# Substitutions in a minibinder against a DUF1830 protein

The target is a DUF1830 domain-containing protein from Anthocerotibacteraceae. Its binding site consists mainly of strands, bordered by loops and a helical segment.

Target sequence: MEQQGIDGPPPVPEDQQIHCAFANDTPNLQIIRIENIEGWYFERVVFPGQTLGFRATVEAVVQIYTCDHAGCLLDDHVRCLDLCVEGPFEGCTIRTLTNQIS

Starting binder, 63 residues: QISFETILKSLIYYFDDMQFFPKRIKKILTRSLLEAMKKIEVSEKYREDFEKAKNRFEKLLNQ

Two binder helices lie against the site, meeting hydrophobic target residues such as Phe47 and Leu52 and polar ones such as Arg44 and Gln50. All structures and binding changes here are computed predictions, unconfirmed by measurement. Each step makes substitutions in the binder and is compared with the running best, initially the starting design.

## Step 1: p.Ile28Phe

Q: If we introduce p.Ile28Phe, should we expect the binder to improve?

A: No, expect a decline. In binder helix 2, Ile28 only grazes target Leu97 and Ile101, whereas phenylalanine rests against target Thr51 and Leu97. The added packing does not explain the decline. Ile28 stays.

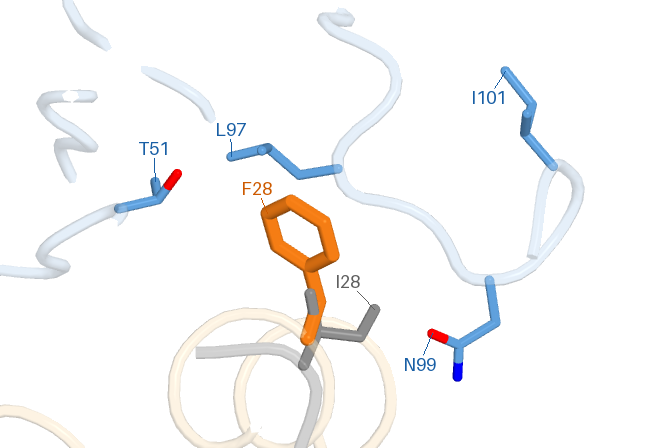
p.Ile28Phe, with the old side chain gray, the new one orange, and target Thr51, Leu97 and Ile101 blue. The close-ups each come from a single predicted structure, whose polar contacts are dashed; a bond that most other predictions lack is treated as absent in the text.

## Step 2: p.Tyr14Trp, p.Asp17Ser, p.Phe21Tyr

Q: Would you expect these substitutions to help the binder engage the target?

A: No, they should greatly hinder engagement, and no reliable pose emerges. In the running best, which stands, binder Tyr14 touches target Leu52, Asp17 forms a salt bridge with target Arg44, and Phe21 covers target His19, Gly53 and Phe54. Serine lacks the bridging charge, though any of the three could be responsible.

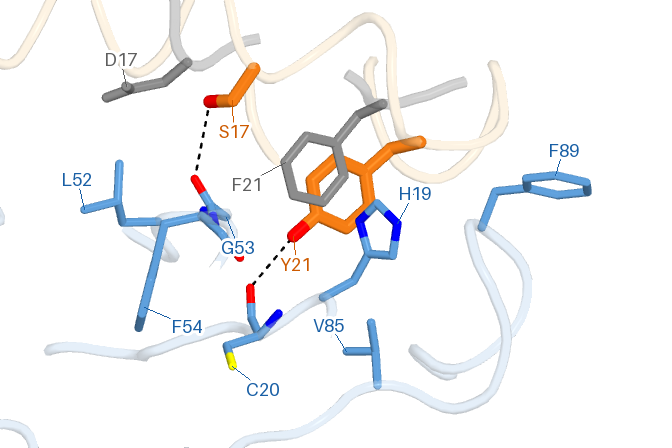
p.Phe21Tyr and p.Asp17Ser, with target His19, Gly53 and Phe54.

## Step 3: p.Ile2Pro

Q: What do you predict p.Ile2Pro does to target engagement?

A: Probably stronger engagement. In the binder's opening loop, proline keeps isoleucine's contacts with target Leu29, Ile31, Val45 and Cys67, but not Cys72. Binder Met18 also leaves target Gly53. Since no contact is gained, the benefit may come from a stiffer loop. Pro2 is carried forward.

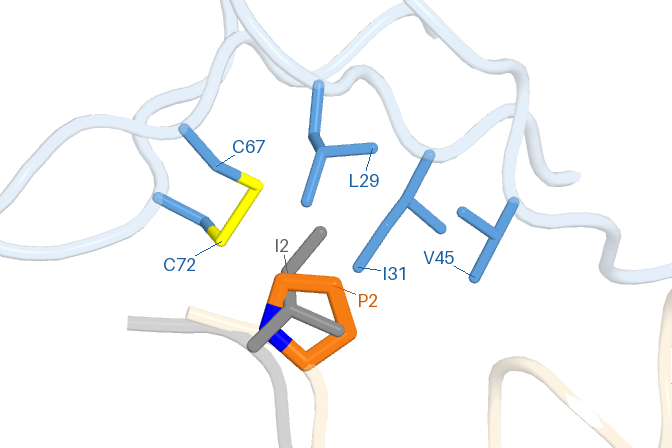
p.Ile2Pro, with target Leu29, Ile31, Val45, Cys67 and Cys72.

## Step 4: p.Phe20Leu, p.Phe21Met, p.Leu33Met

Q: If we introduce this trio, should we expect improvement?

A: No, expect a steep decline, with no dependable pose. Beforehand, binder Phe20 and Phe21 lie on the strands around target His19 and Arg55, and binder Leu33 meets target Phe47 and Gln50. The replacements remain hydrophobic, suggesting that shape matters at one or more positions. None is kept.

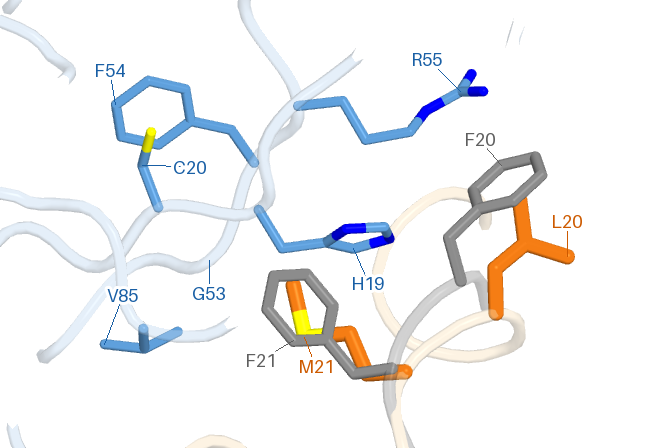
p.Phe21Met and p.Phe20Leu laid onto the earlier pose, with target His19, Phe54 and Arg55.

## Step 5: p.Phe20Pro, p.Ile25Glu, p.Ala36Gly

Q: Would you expect this combination to help engagement?

A: No, it should hinder it severely, and the binder cannot be placed with confidence. Proline removes the ring lying on target Arg55, glutamate replaces a hydrophobic contact with target Leu97, and glycine removes a methyl from beside target Phe47. Their effects cannot be separated here, and all are dropped.

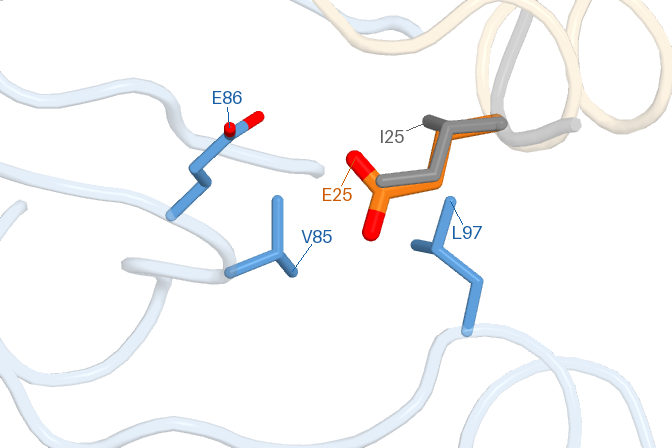
p.Ile25Glu laid onto the earlier pose, with target Val85, Glu86 and Leu97.

## Step 6: p.Ala36Gln

Q: What consequence do you predict for p.Ala36Gln?

A: Probably much weaker engagement, without a trustworthy pose. Binder Ala36, in helix 2, sits against target Phe47 and Gln50, where a long polar side chain may not fit. Alanine stays.

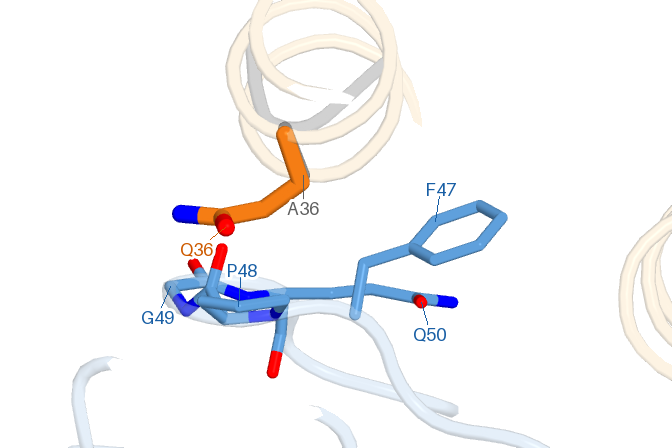
p.Ala36Gln laid onto the earlier pose, with target Phe47 and Gln50.

## Step 7: p.Phe20Glu, p.Phe21Asn, p.Leu33Asn

Q: If we make these substitutions, should the binder improve?

A: No, expect a large decline and an uncertain pose. Three hydrophobic side chains, which lie against target Arg55, Phe54 and Phe47 respectively, become polar. As in step 4, losing their fit is a plausible cause. The running best is unchanged.

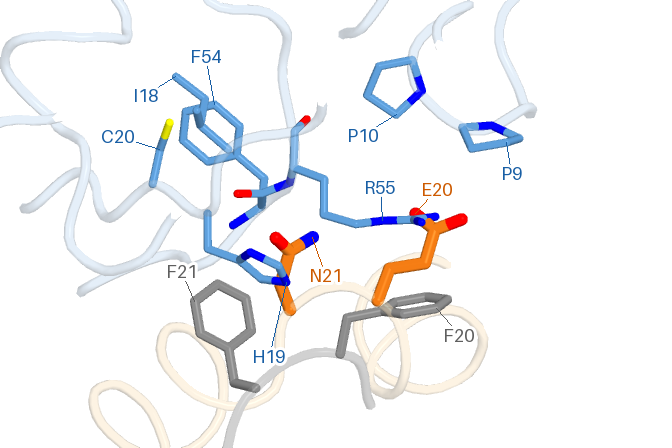
p.Phe21Asn and p.Phe20Glu laid onto the earlier pose, with target His19, Phe54 and Arg55.

## Step 8: p.Tyr13Gln

Q: Would you expect p.Tyr13Gln to help the binder?

A: No, predicted engagement seems unaffected. In binder helix 1, Tyr13 leans on target Asp7 and Arg44. Glutamine hydrogen-bonds to both while still packing against the arginine, apparently an even trade. It is not adopted at this step.

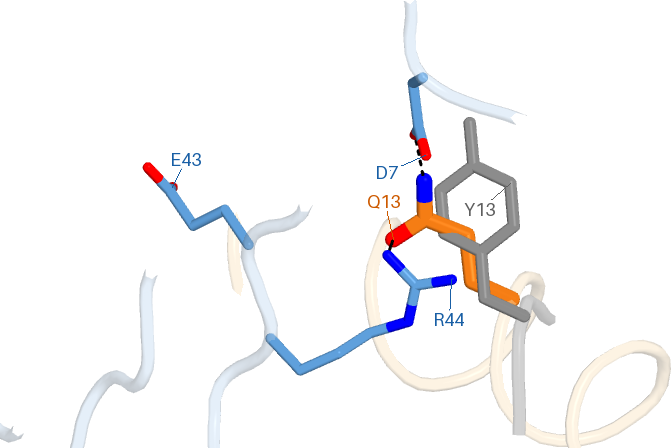
p.Tyr13Gln, with target Asp7, Glu43 and Arg44.

## Step 9: p.Tyr13Gln, p.Tyr14Gln

Q: What do you predict when both tyrosines become glutamine?

A: Probably stronger engagement. Binder Gln13 again bonds to target Asp7 and Arg44. Binder Gln14 preserves tyrosine's hydrogen bond to the target Val45 backbone and its contact with target Leu52, but trades packing on target Arg44 and Gln50 for a hydrogen bond to that Gln50. Because p.Tyr13Gln alone is neutral, the gain points to Gln14, at least alongside Gln13. Both are carried forward.

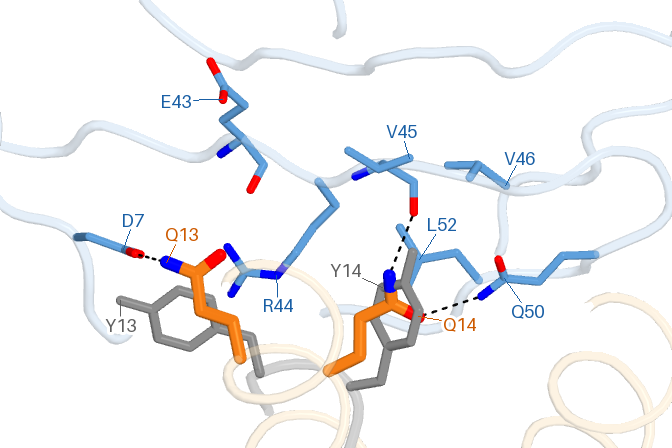
p.Tyr14Gln and p.Tyr13Gln, with target Asp7, Arg44, Val45 and Gln50.

## Step 10: p.Leu11Glu, p.Leu29Phe

Q: If we introduce this pair, should we expect improvement?

A: No, expect a sharp decline, with no reliable placement. Binder Leu11 contacts target Phe47, and binder Leu29 contacts target Thr51 and Gly53. Burying a charge or adding bulk could each be costly. Both leucines stay.

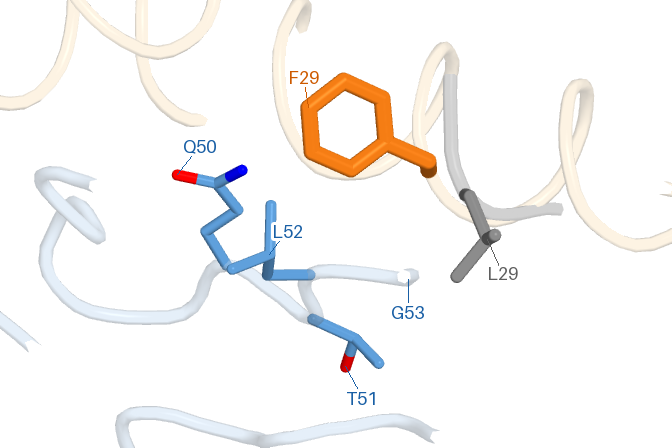
p.Leu29Phe laid onto the earlier pose, with target Thr51 and Gly53.

## Step 11: p.Arg24Leu, p.Ile28Ala

Q: Would you expect these two substitutions to help?

A: No, modelled engagement seems unaffected. Neither helix 2 position holds a lasting target contact before or after, which may explain the tolerance. Neither substitution is kept.

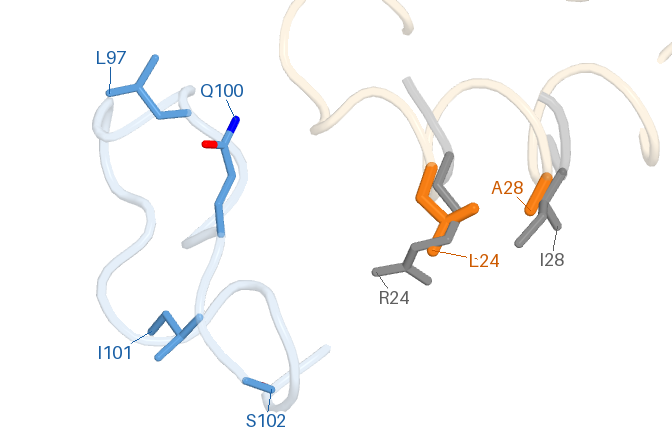
p.Ile28Ala and p.Arg24Leu, with target Leu97 and Ile101.

## Step 12: p.Arg24Tyr, p.Ala36Leu

Q: What consequence do you predict for this pair?

A: Probably weaker engagement. Binder position 24 still makes no persistent contact. Leu36 touches target Phe47 and Gln50 as alanine does, but binder Leu29 loses target Gly53, Met37 loses target Phe47, and Ser32 loses its hydrogen bond to the target Thr51 backbone. Leucine may wedge helix 2 away, consistent with step 6, although it is not tested alone. Both are discarded.

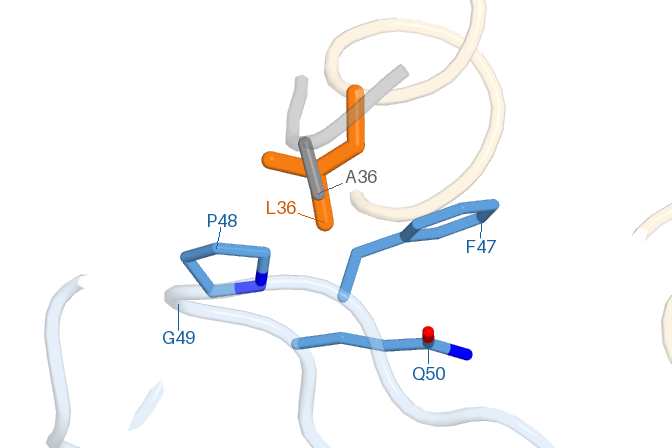
p.Ala36Leu, with target Phe47 and Gln50.

## Step 13: p.Gln14His, p.Asp17Pro, p.Pro22Val

Q: If we introduce these three, should the binder improve?

A: No, expect a major decline, with the pose unresolved. Binder Gln14 and Asp17 supply hydrogen bonds and the salt bridge to target Arg44, while loop residue Pro22 has no stable contact. Proline at 17 removes the charge and may distort helix 1, but the cause is not isolated. The running best stands.

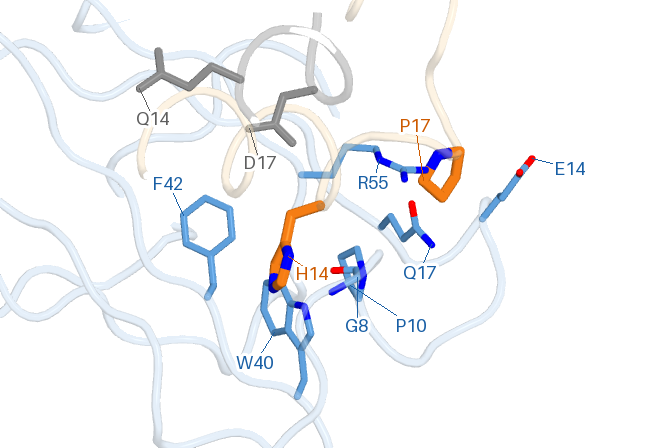
p.Gln14His and p.Asp17Pro laid onto the earlier pose, with target Trp40, Phe42 and Arg55.

## Step 14: p.Leu29Phe

Q: Would you expect p.Leu29Phe alone to help?

A: No, computed engagement is about the same. The ring keeps target Thr51 and Gly53 and adds target Ala21, Leu52 and Leu97, while binder Phe20 loses its backbone hydrogen bond to target His19, perhaps offsetting the gain. This implicates p.Leu11Glu in step 10's decline. Leucine stays.

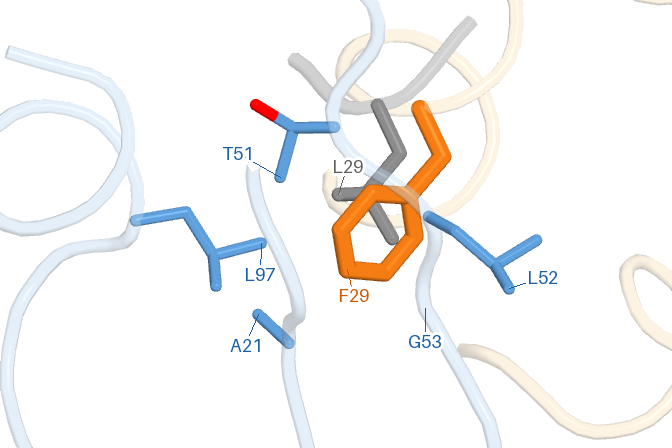
p.Leu29Phe, with target Ala21, Thr51, Leu52, Gly53 and Leu97.

## Step 15: p.Gln1Gly, p.Ile25Glu, p.Leu29Tyr

Q: What do you predict for this combination?

A: Probably stronger engagement. Where binder Gln1 only brushes the target, Gly1 forms a backbone-to-backbone hydrogen bond with target Asp68. Binder Tyr29 packs more widely than leucine and hydrogen-bonds to target His19. Less favorably, binder Glu25 exchanges packing on target Leu97 for a like charge near target Glu86, and binder Phe20 loses its bond to target His19 and packing on target Arg55. No single substitution can take the credit, and all three are carried forward.

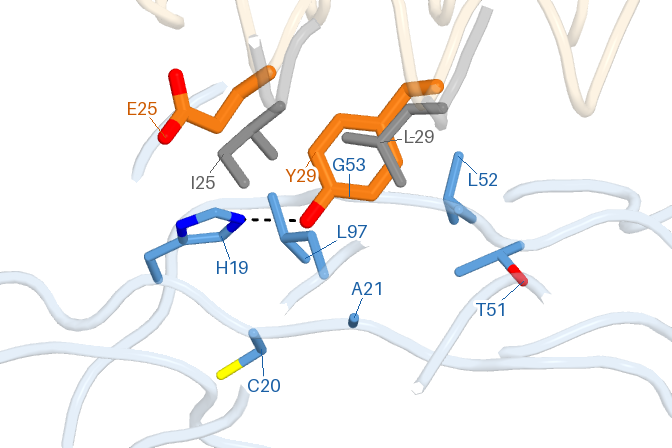
p.Leu29Tyr and p.Ile25Glu, with target His19, Thr51 and Leu97.

## Step 16: p.Gln13Asn, p.Asp17Leu

Q: If we introduce these two, should we expect improvement?

A: No, expect a large decline. The binder adopts a different pose, where neither new residue holds onto the target. Losing both the hydrogen bonds to target Asp7 and Arg44 and the salt bridge may unmoor helix 1. Neither is kept.

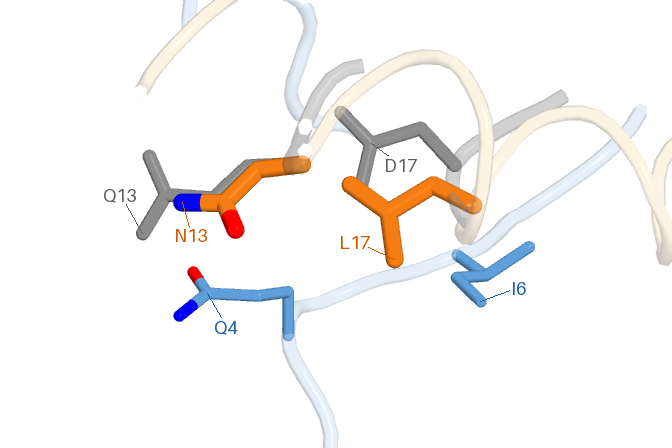
p.Gln13Asn and p.Asp17Leu, with the old binder laid onto the new pose and target Gln4 and Ile6 drawn.

## Step 17: p.Ala36Gly

Q: Would you expect p.Ala36Gly alone to help?

A: No, predicted engagement seems unaffected. Glycine gives up alanine's packing and only skims target Phe47 and Pro48. In possible compensation, binder Lys39, Ile40 and Phe50 gain contacts with target Pro48, Leu29 and Phe47, respectively. Alanine stays.

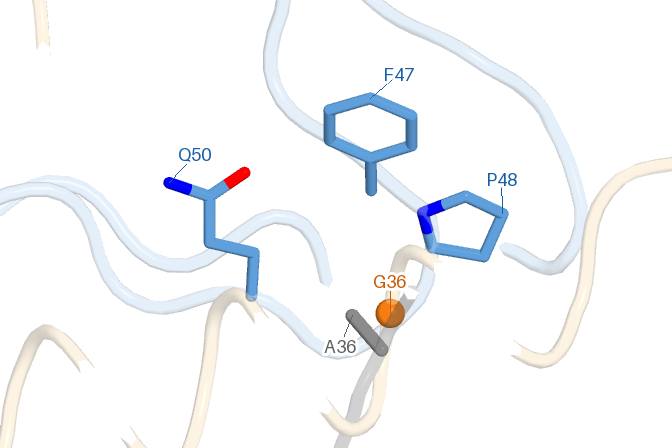
p.Ala36Gly, with target Phe47, Pro48 and Gln50.

## The overall best and what the target wants

The overall best comes from step 15 and carries p.Gln1Gly, p.Ile2Pro, p.Tyr13Gln, p.Tyr14Gln, p.Ile25Glu and p.Leu29Tyr. It is predicted to be far better than the start, with a confidently modelled interface.

Final sequence: GPSFETILKSLIQQFDDMQFFPKREKKIYTRSLLEAMKKIEVSEKYREDFEKAKNRFEKLLNQ

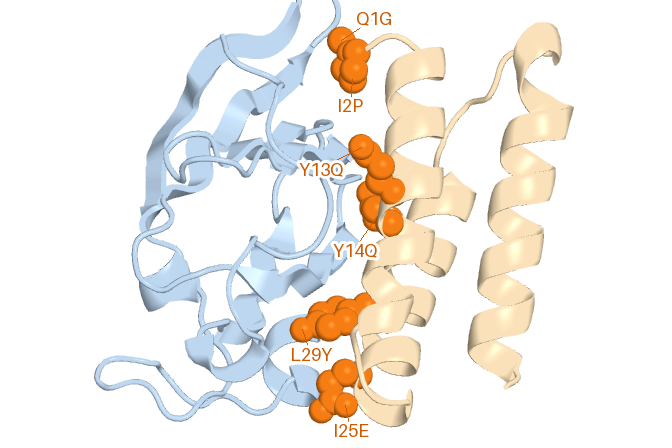
The final complex, with the target pale blue, the binder pale orange, and side chains that differ from the start as orange spheres.

The predictions favor hydrophobic binder residues around target Phe47, namely Ile7, Leu11, Leu33, Met37 and Ile40, with a small residue at 36. Along helix 1 they favor polar partners: Gln13 and Asp17 for target Arg44, and Gln14 for target Val45 and Gln50. They also favor Pro2 and, on evidence from combined substitutions only, Gly1, Phe20, Phe21 and Tyr29.

They disfavor bulk at binder position 36, phenylalanine at 28 and, by inference, negative charge at 11. Every combination replacing binder Asp17, Phe20 or Phe21 is predicted to be much worse, so preserving these is the cautious choice. Extra contacts alone do not ensure a predicted gain.